How can a small protein cover a patch of oily side chains while getting along with the charges around its rim? That was the problem posed by the phage tail tube protein GTA-gp10 from Sphingopyxis, where helices presented phenylalanine, leucine and methionine alongside glutamate, arginine and asparagine.

Here was the target sequence: MTNATTPSVKIVDIGGTAHTLKFNFGMARLAEQELGVSLMSAFRENSAAMNTISAVWWAALQANHPMSREAADELIDAAGLEQVTTWLVEGLGQYFGGGKASPEGAPGNAPKTGQTHP

And here was the starting minibinder, 91 residues long: SSSKKWLKSILKVMEEELEQASEGGKEFMTALASAFVSVLVIRRREEAEEEEEEADDEVDRALRDFASAKPDDIEAFLEYLRRLQEALESN

Backbone model:
Amino acid sequence: MTNATTPSVKIVDIGGTAHTLKFNFGMARLAEQELGVSLMSAFRENSAAMNTISAVWWAALQANHPMSREAADELIDAAGLEQVTTWLVEGLGQYFGGGKASPEGAPGNAPKTGQTHP
Amino acid sequence: SSSKKWLKSILKVMEEELEQASEGGKEFMTALASAFVSVLVIRRREEAEEEEEEADDEVDRALRDFASAKPDDIEAFLEYLRRLQEALESN
């Protein structure tokens, strides 16, 4: 099992207000804690897909926008379930290695862009 | 039905992510895609009821096949995904 997870940040607009989604280990751990099962199990068990989407969405917001599950669900209503689902697939895909790693895919390809943006 | 456009778009994103996934990431990506398709199935049924239209048998059958496939095999999973995309295009 490769640990090619790559944390990602996605900034989205909901009702004219920017929100930051953060997909990292902390988000995954929060989601699993909220669901009571591993994310793999939750994703494979399709019968609770709405709850799984809700929990992951809530968890992705917590680092920058602490809020209740109910408040996060209201944001789903505002943004639209289809839009939220798309954002989550993109972010989780990047984090769990769904997106291609760096062009080389070799170890040690850390970002070297810190020089221009501290 | 506006959900058809969204279904086509997100299925394309899922296919691209699965094709690019590392070997270690494929299991997670397959599970992720299955969960999100299930959400989209629920939304499509709600929209069909609201519009007083019966869901197309081809699309409904493809969605049911996808949901029941339990992806043991990436090739099988991608085949069900393609069949769903084809059903959506024919409607």
């Amino acid at each position: 099992m490769t640990n090619a997870t790559t944390p990602s940040v996605k900034i989205v607009d909901i009702g004219g207000t920017a929100h930051t989604l953060k997909f990292n280990f902390g988000m995954a751990r929060l989601a699993e804690q909220e669901l009571g099962v591993s994310l793999m199990s939750a994703f494979r068990e399709n019968s609770a897909a709405m709850n799984t989407i809700s929990a992951v969405w809530w968890a992705a917001l917590q680092a920058n926008h602490p809020m209740s599950r109910e408040a996060a669900d209201e944001l789903i209503d505002a943004a639209g379930l289809e839009q939220v689902t798309t954002w989550l697939v993109e972010g989780l895909g990047q984090y769990f290695g769904g997106g291609k790693a760096s062009p080389e895919g070799a170890p040690g390809n850390a970002p070297k862009t810190g020089q221009t943006h501290p | 039905s506006s959900s058809k456009k969204w279904l086509k778009s997100i299925l394309k994103v899922m296919e691209e992510e699965l094709e690019q996934a590392s070997e270690g990431g494929k299991e997670f990506m397959t599970a992720l895609a299955s969960a999100f398709v299930s959400v989209l199935v629920i939304r499509r049924r709600e929209e069909a009821e609201e519009e007083e239209e019966e869901a197309d048998d081809e699309v409904d059958r493809a969605l049911r096949d996808f949901a029941s496939a339990k992806p043991d095999d990436i090739e099988a999973f991608l085949e069900y995904l393609r069949r769903l995309q084809e059903a959506l295009e024919s409607n």

Every structure and every verdict on binding that follows was predicted by computer, and none was measured.

At the start, the binder's first helix laid W6, I10 and M14 along the target from E82 to V89. Its second helix brought F28, L32, F36 and V39 against a hydrophobic surface that included target M40, F43, I53 and F96. Each new design was made from the best so far, the reference, and compared with it.

## Design 1: Position 29

The first replacement, M to L at position 29 in the second helix, left the ranking about the same. Methionine had rested against target G93, whereas leucine only grazed G93 and G97. That close fit seemed dispensable, and the starting design remained the reference.

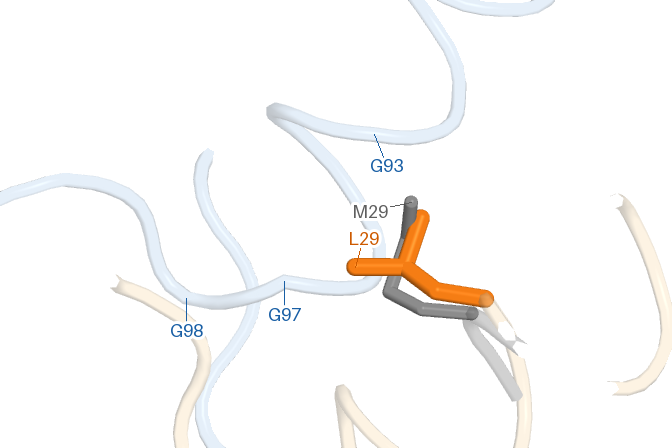
M to L at position 29, with the old side chain in gray, the new in orange, and target G93, G97 and G98 in blue. The close-ups each come from a single predicted structure, whose polar contacts are dashed; a bond that most other predictions lack is treated as absent in the text.

## Design 2: Position 3

Next came S to H at position 3, early in the first helix, with no real change in expected affinity. Serine had lacked a steady partner, and histidine formed a hydrogen bond to target E82. Such a peripheral bond may have offered little over bonding to water. Serine stayed.

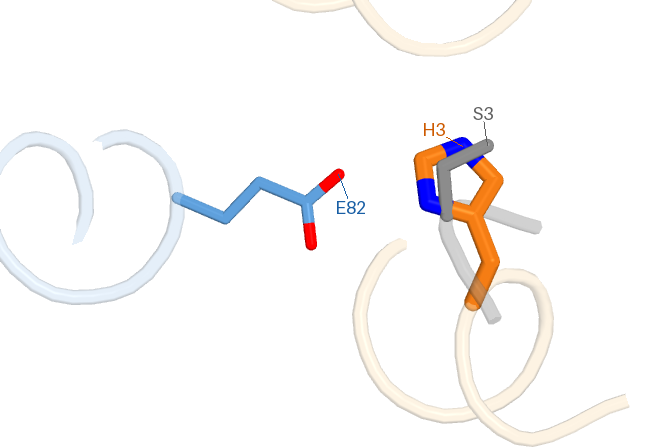
S to H at position 3, beside target E82.

## Design 3: Position 43

With R to Q at position 43, in the second helix, the design ranked level with the reference and was set aside. Glutamine still leaned on target E82 but gave up arginine's salt bridge to it, suggesting that this charge pair had contributed little overall.

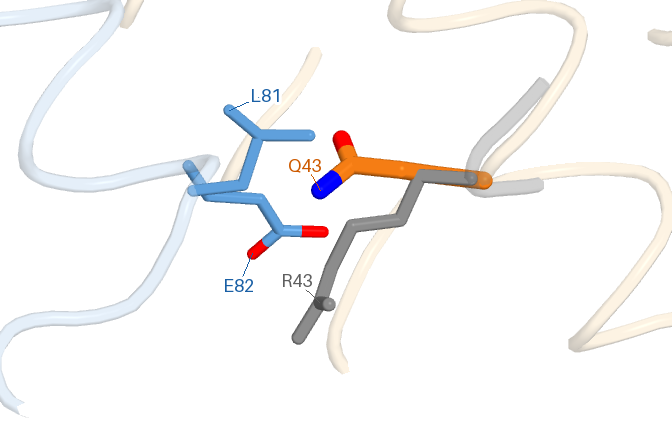
R to Q at position 43, with target L81 and E82.

## Design 4: Positions 17, 21 and 31

This design combined E to D at position 17, A to V at position 21 and A to E at position 31, and it ranked lower. Binder E17 in the first helix and A21 in the following loop had brushed target G93 and G97, respectively, while A31 in the second helix had lain against target F43. The new binder could not be placed reliably and was dropped. A carboxylate beside that aromatic ring was one plausible cause.

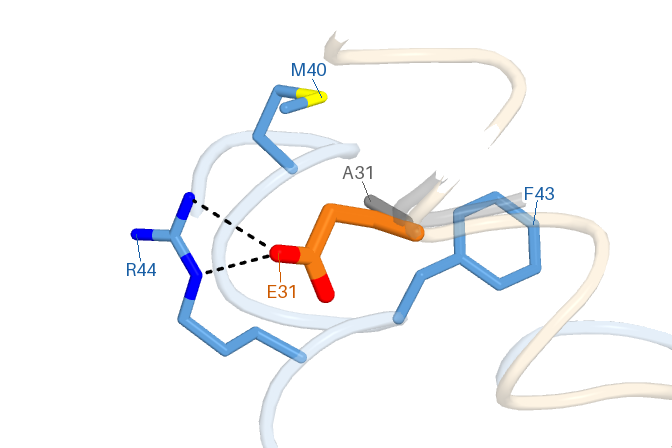
A to E at position 31, near target M40, F43 and R44.

## Design 5: Position 42

Replacing I with W at position 42, in the second helix, left predicted affinity essentially unchanged. Isoleucine had made no consistent contact, and the larger indole reached target M50. The added contact brought no evident benefit, so the reference stood.

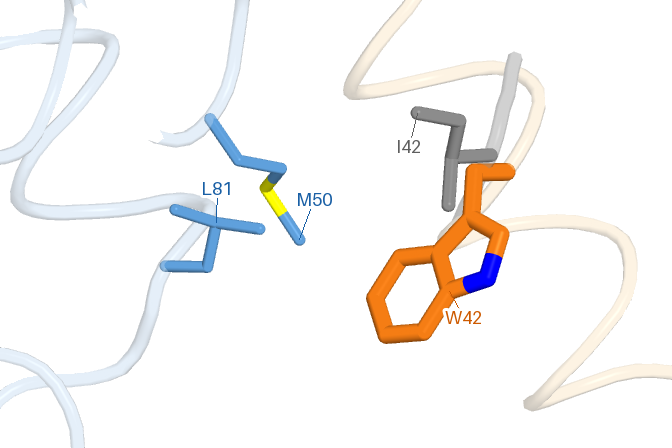
I to W at position 42, with target M50 and L81.

## Design 6: Position 42 again

I to M at position 42 also ranked about the same. Like isoleucine, the flexible methionine found no lasting partner. A salt bridge appeared elsewhere, between binder D72 and target R44, but the replacement was not kept.

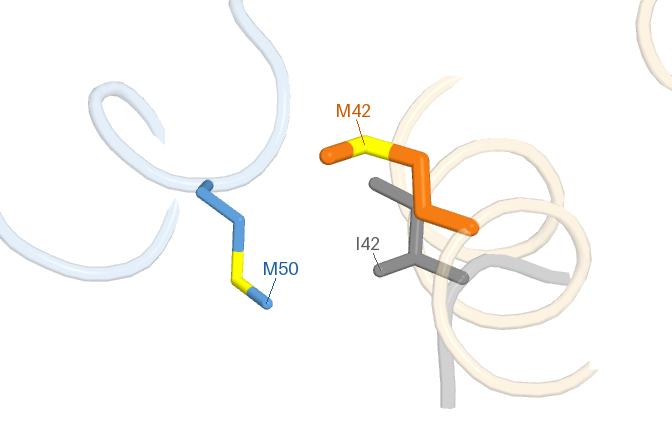
I to M at position 42, near target M50.

## Design 7: Positions 25, 29 and 32

The second helix received G to L at position 25, M to E at position 29 and L to F at position 32, a set expected to reduce affinity. In the reference, G25 had skimmed target F96, M29 had met target G93, and L32 had nestled against target F43 and L92. No dependable arrangement emerged afterward, and the set was discarded. Crowding or a buried charge could have been responsible.

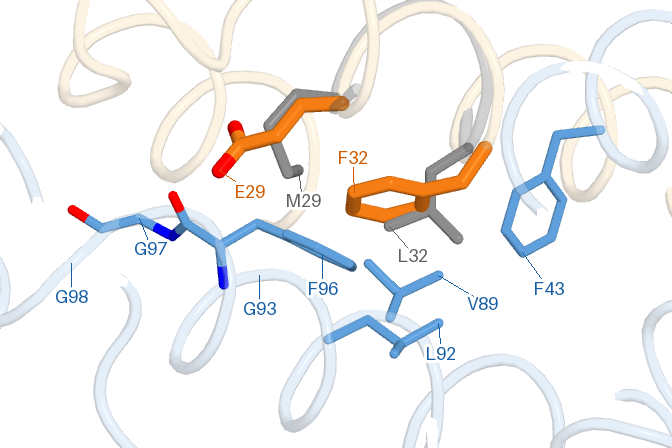
L to F at position 32 and M to E at position 29, with target residues including F43, L92, G93 and F96.

## Design 8: Positions 16 and 43

Pairing E to R at position 16 with R to L at position 43 gave a design that ranked higher. In the first helix, E16 had had no steady partner, but arginine formed a salt bridge with target E90. Leucine at 43 lost the bridge to target E82, yet lay against both that residue and target L81. Binder M29 also settled onto target G97. Better charge matching, added hydrophobic contact or both may have helped, and the pair entered the reference.

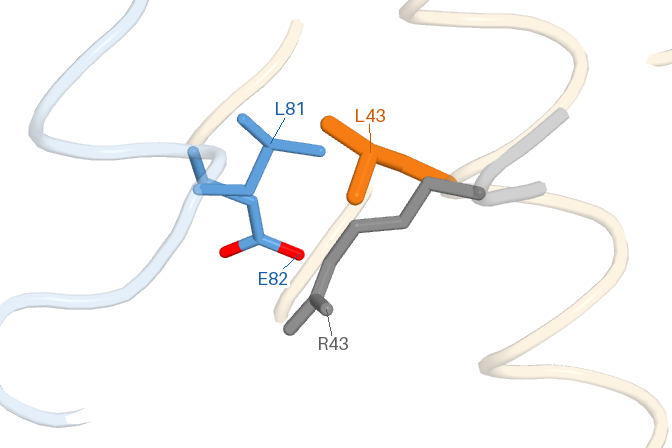
R to L at position 43, beside target L81 and E82.

## Design 9: Positions 10 and 28

I to M at position 10, together with F to D at position 28, was expected to reduce affinity sharply. Binder I10 had rested on target T85 and V89, and F28 had sat among target L39, M40, F43 and F96. The variant had no trustworthy placement and was abandoned. Trading an aromatic ring for a small charge in that oily cluster was the likelier cause, although it was not tested alone.

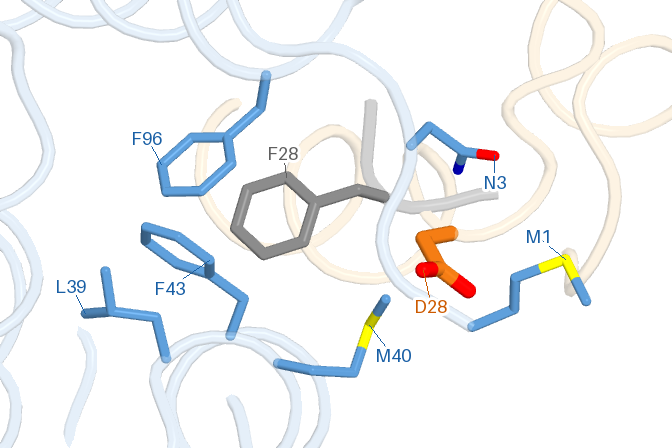
F to D at position 28, laid onto the earlier design's pose, with target residues including L39, M40, F43 and F96.

## Design 10: Positions 21 and 28

The design carrying A to L at position 21 and F to Y at position 28 ranked far lower. Loop residue A21 had lain against target G97, and F28 in its hydrophobic cluster, but the new complex was too uncertain to read. Perhaps leucine crowded the loop, or tyrosine's hydroxyl lacked a partner. Neither was retained.

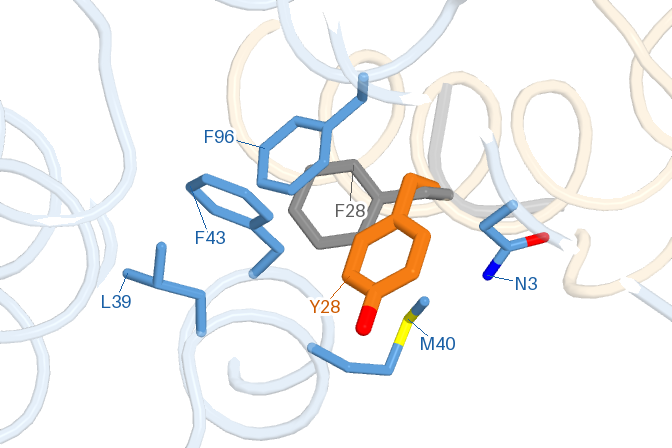
F to Y at position 28, with target N3, L39, M40, F43 and F96.

## Design 11: Position 35

A single replacement in the second helix, A to S at position 35, was expected to enhance affinity. Serine preserved alanine's contact with target F43 and added a hydrogen bond to target N46. It was apparently small enough to fit beside the ring while satisfying a polar neighbour. This design became the reference.

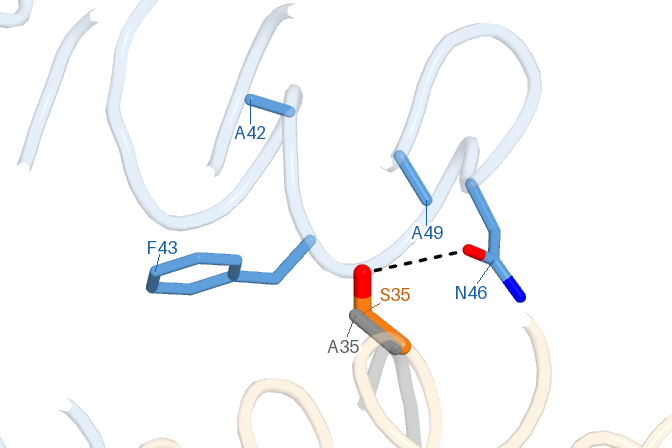
A to S at position 35, among target A42, F43, N46 and A49.

## Design 12: Positions 17, 31 and 42

After E to K at position 17, A to Q at position 31 and I to T at position 42, the design ranked lower. Lysine kept the contact with target E90, added G93 and formed a hydrogen bond to Q94. Glutamine pressed on target M40, which alanine had only grazed, and threonine met target M50, as isoleucine by then did. However, binder E27 lost its salt bridge to target R44, which may have outweighed the gains. The reference stood.

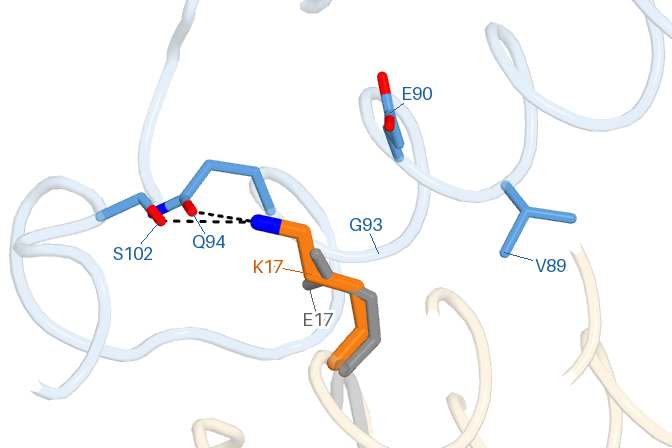
E to K at position 17, with target residues including E90, G93 and Q94.

## Design 13: Positions 36 and 70

F to I at position 36 arrived with K to R at position 70, and the pair ranked higher. In the second helix, phenylalanine had spanned target I53, T85, L88 and V89, whereas isoleucine held only T85. In a loop, arginine settled against target N46, which lysine had merely brushed.

Elsewhere, binder S22 gained a hydrogen bond to the backbone of target F96, and binder M29 reached target L92, while binder M14, A21 and L43 each lost a contact. The smaller side chain may have let the binder reseat, but neither replacement could be credited alone. Both were carried forward.

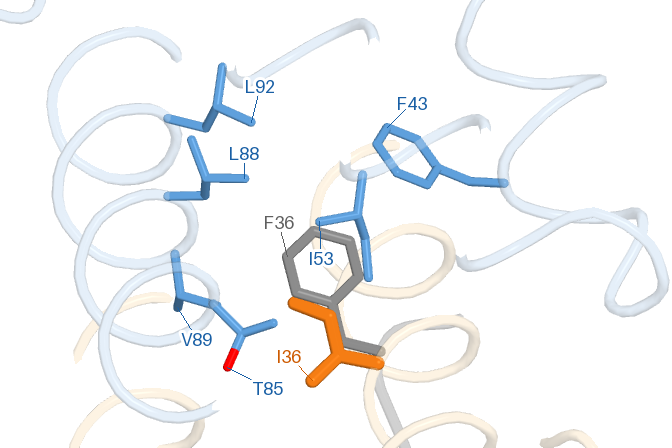
F to I at position 36, with target residues including I53, T85, L88 and V89.

## Design 14: Positions 49 and 87

Predicted affinity fell with E to R at position 49 and A to V at position 87. These sites, in the second and fourth helices, made no steady target contact before or after. The newly gained contacts of binder S22 and M29 disappeared, although M29 and I36 picked up target G97 and I53. The contacts did not reveal how such remote replacements acted, and both were dropped.

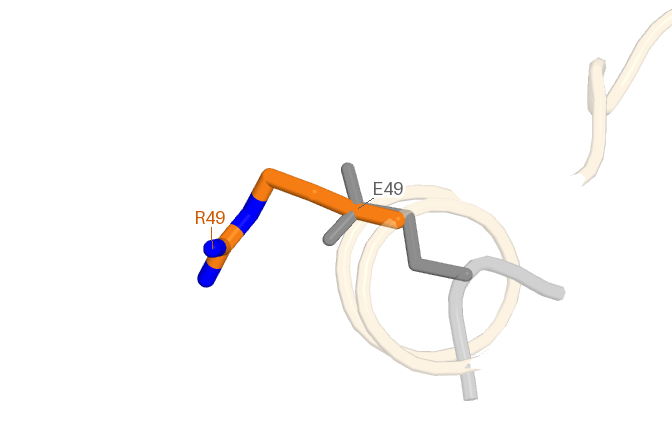
E to R at position 49, with no target residue close enough to be drawn.

## Design 15: Positions 43 and 81

L to D at position 43, plus L to I at position 81 of the binder, ranked lower and was not kept. Position 81, in the fourth helix, stayed off the interface. Aspartate gave up leucine's contact with target L81 and put a negative charge near target E82. Repulsion was a reasonable explanation, since arginine, glutamine and leucine had all been accommodated there.

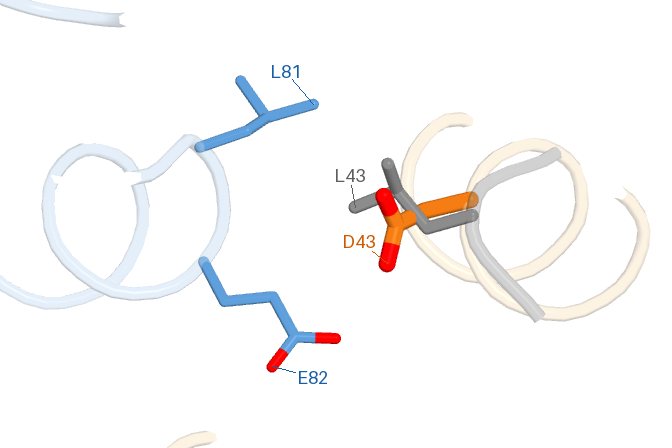
L to D at position 43, beside target L81 and E82.

## Design 16: Positions 10, 27 and 67

Three replacements, I to L at position 10, E to Q at position 27 and A to V at position 67, were expected to reduce affinity greatly. Leucine kept target T86 but lost T85. In the second helix, glutamine surrendered the salt bridge to target R44 and most of the contact with M40. Valine, in the third helix, newly grazed target N46. The first two changes probably outweighed contacts gained elsewhere, and the reference held.

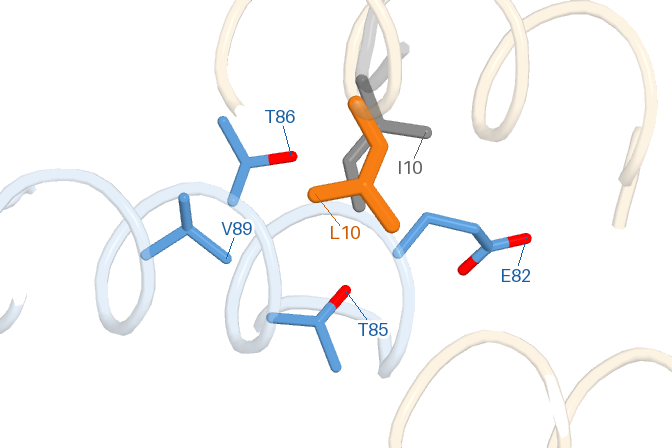
I to L at position 10, with target E82, T85, T86 and V89.

## Design 17: Positions 38 and 40

With S to A at position 38 and L to V at position 40, both in the second helix, the design ranked far lower. Serine had lightly touched target N46 and A49, alanine sat against N46, and position 40 never engaged. Binder W6 gained hydrogen bonds, while S22 lost one and E17 lost packing. These mixed shifts did not explain so large a fall. The pair was discarded.

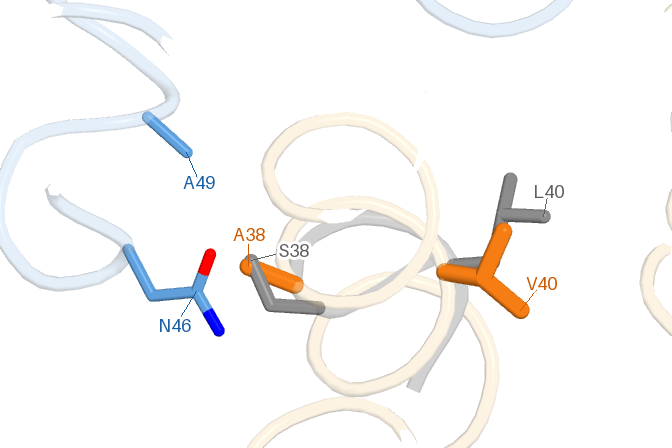
S to A at position 38 and L to V at position 40, with target N46 and A49.

## Design 18: Positions 20, 24 and 76

Q to A at position 20, G to E at position 24 and A to E at position 76 together ranked higher, giving a new reference. Position 20, in the first helix, skimmed target G97 before and after. E24, in the second, acquired a faint contact with target N3, and position 76, in the fourth, had no steady partner. The interface offered little explanation, though replacing glycine might have steadied the second helix.

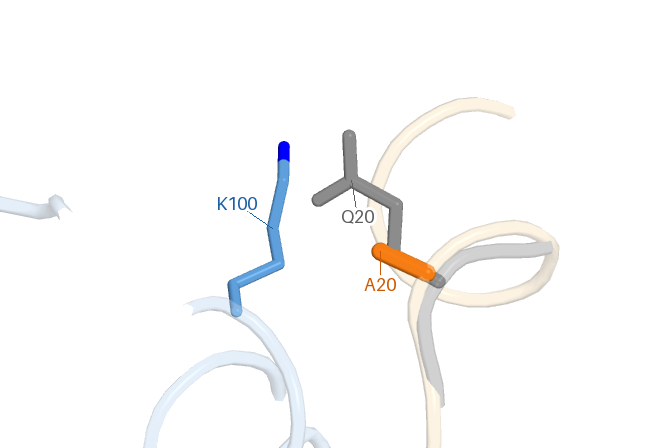
Q to A at position 20, with target K100.

## Design 19: Position 38

On its own, S to I at position 38 was expected to reduce affinity. Isoleucine pressed against target N46, where serine had sat lightly. Binder I36 gained target I53, but binder I10 and E17 each lost a contact, and the backbone hydrogen bond between binder S22 and target F96 vanished. Alanine had also appeared here in a lower-ranked design, so losing the hydroxyl may have mattered as well as adding bulk. Serine stayed.

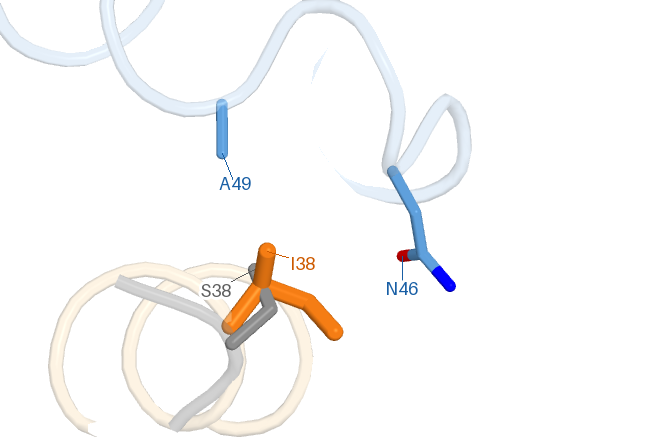
S to I at position 38, beside target N46 and A49.

## What the predictions favored

The best overall was design 18, which carried the replacements from designs 8, 11 and 13 along with its own. It ranked far higher than the start, with a confidently predicted interface.

Its sequence was: SSSKKWLKSILKVMERELEAASEEGKEFMTALASSIVSVLVILRREEAEEEEEEADDEVDRALRDFASARPDDIEEFLEYLRRLQEALESN

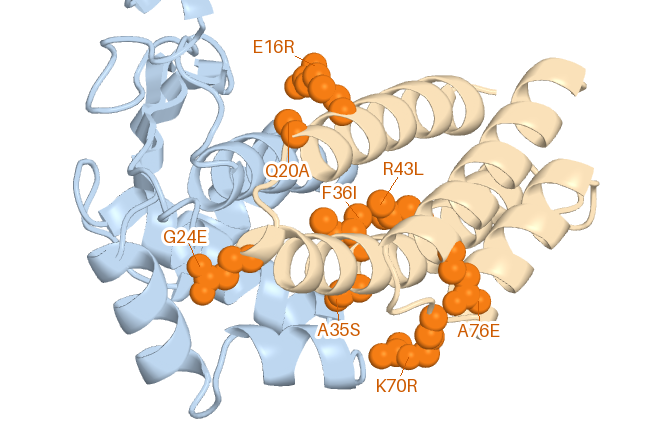
The whole final complex, with the target in pale blue, the binder in pale orange and side chains that differ from the start as orange spheres.

So what did this target want? The predictions favored a hydrophobic face on the binder's second helix, with F28 among target L39, M40, F43 and F96, L32 against target F43 and L92, and I36, V39, I42 and L43 continuing toward target T85, M50 and L81. From the first helix, W6, I10 and V13 covered the target from E82 to E90. Extra bulk was not automatically rewarded, as tryptophan at 42 showed.

Around that face, they favored well-matched polar groups: binder R16 opposite target E90, binder E27 opposite target R44, and binder S22 bonded to the backbone of target F96. The cleanest evidence, from single replacements, supported serine at binder positions 35 and 38, beside target N46.

They disfavored isoleucine at binder position 38, and designs that put an acid at 43, enlarged A21 or A31, or replaced I10 or F28, even conservatively. Those latter warnings came from combined replacements, so the blame on any one position remained an inference.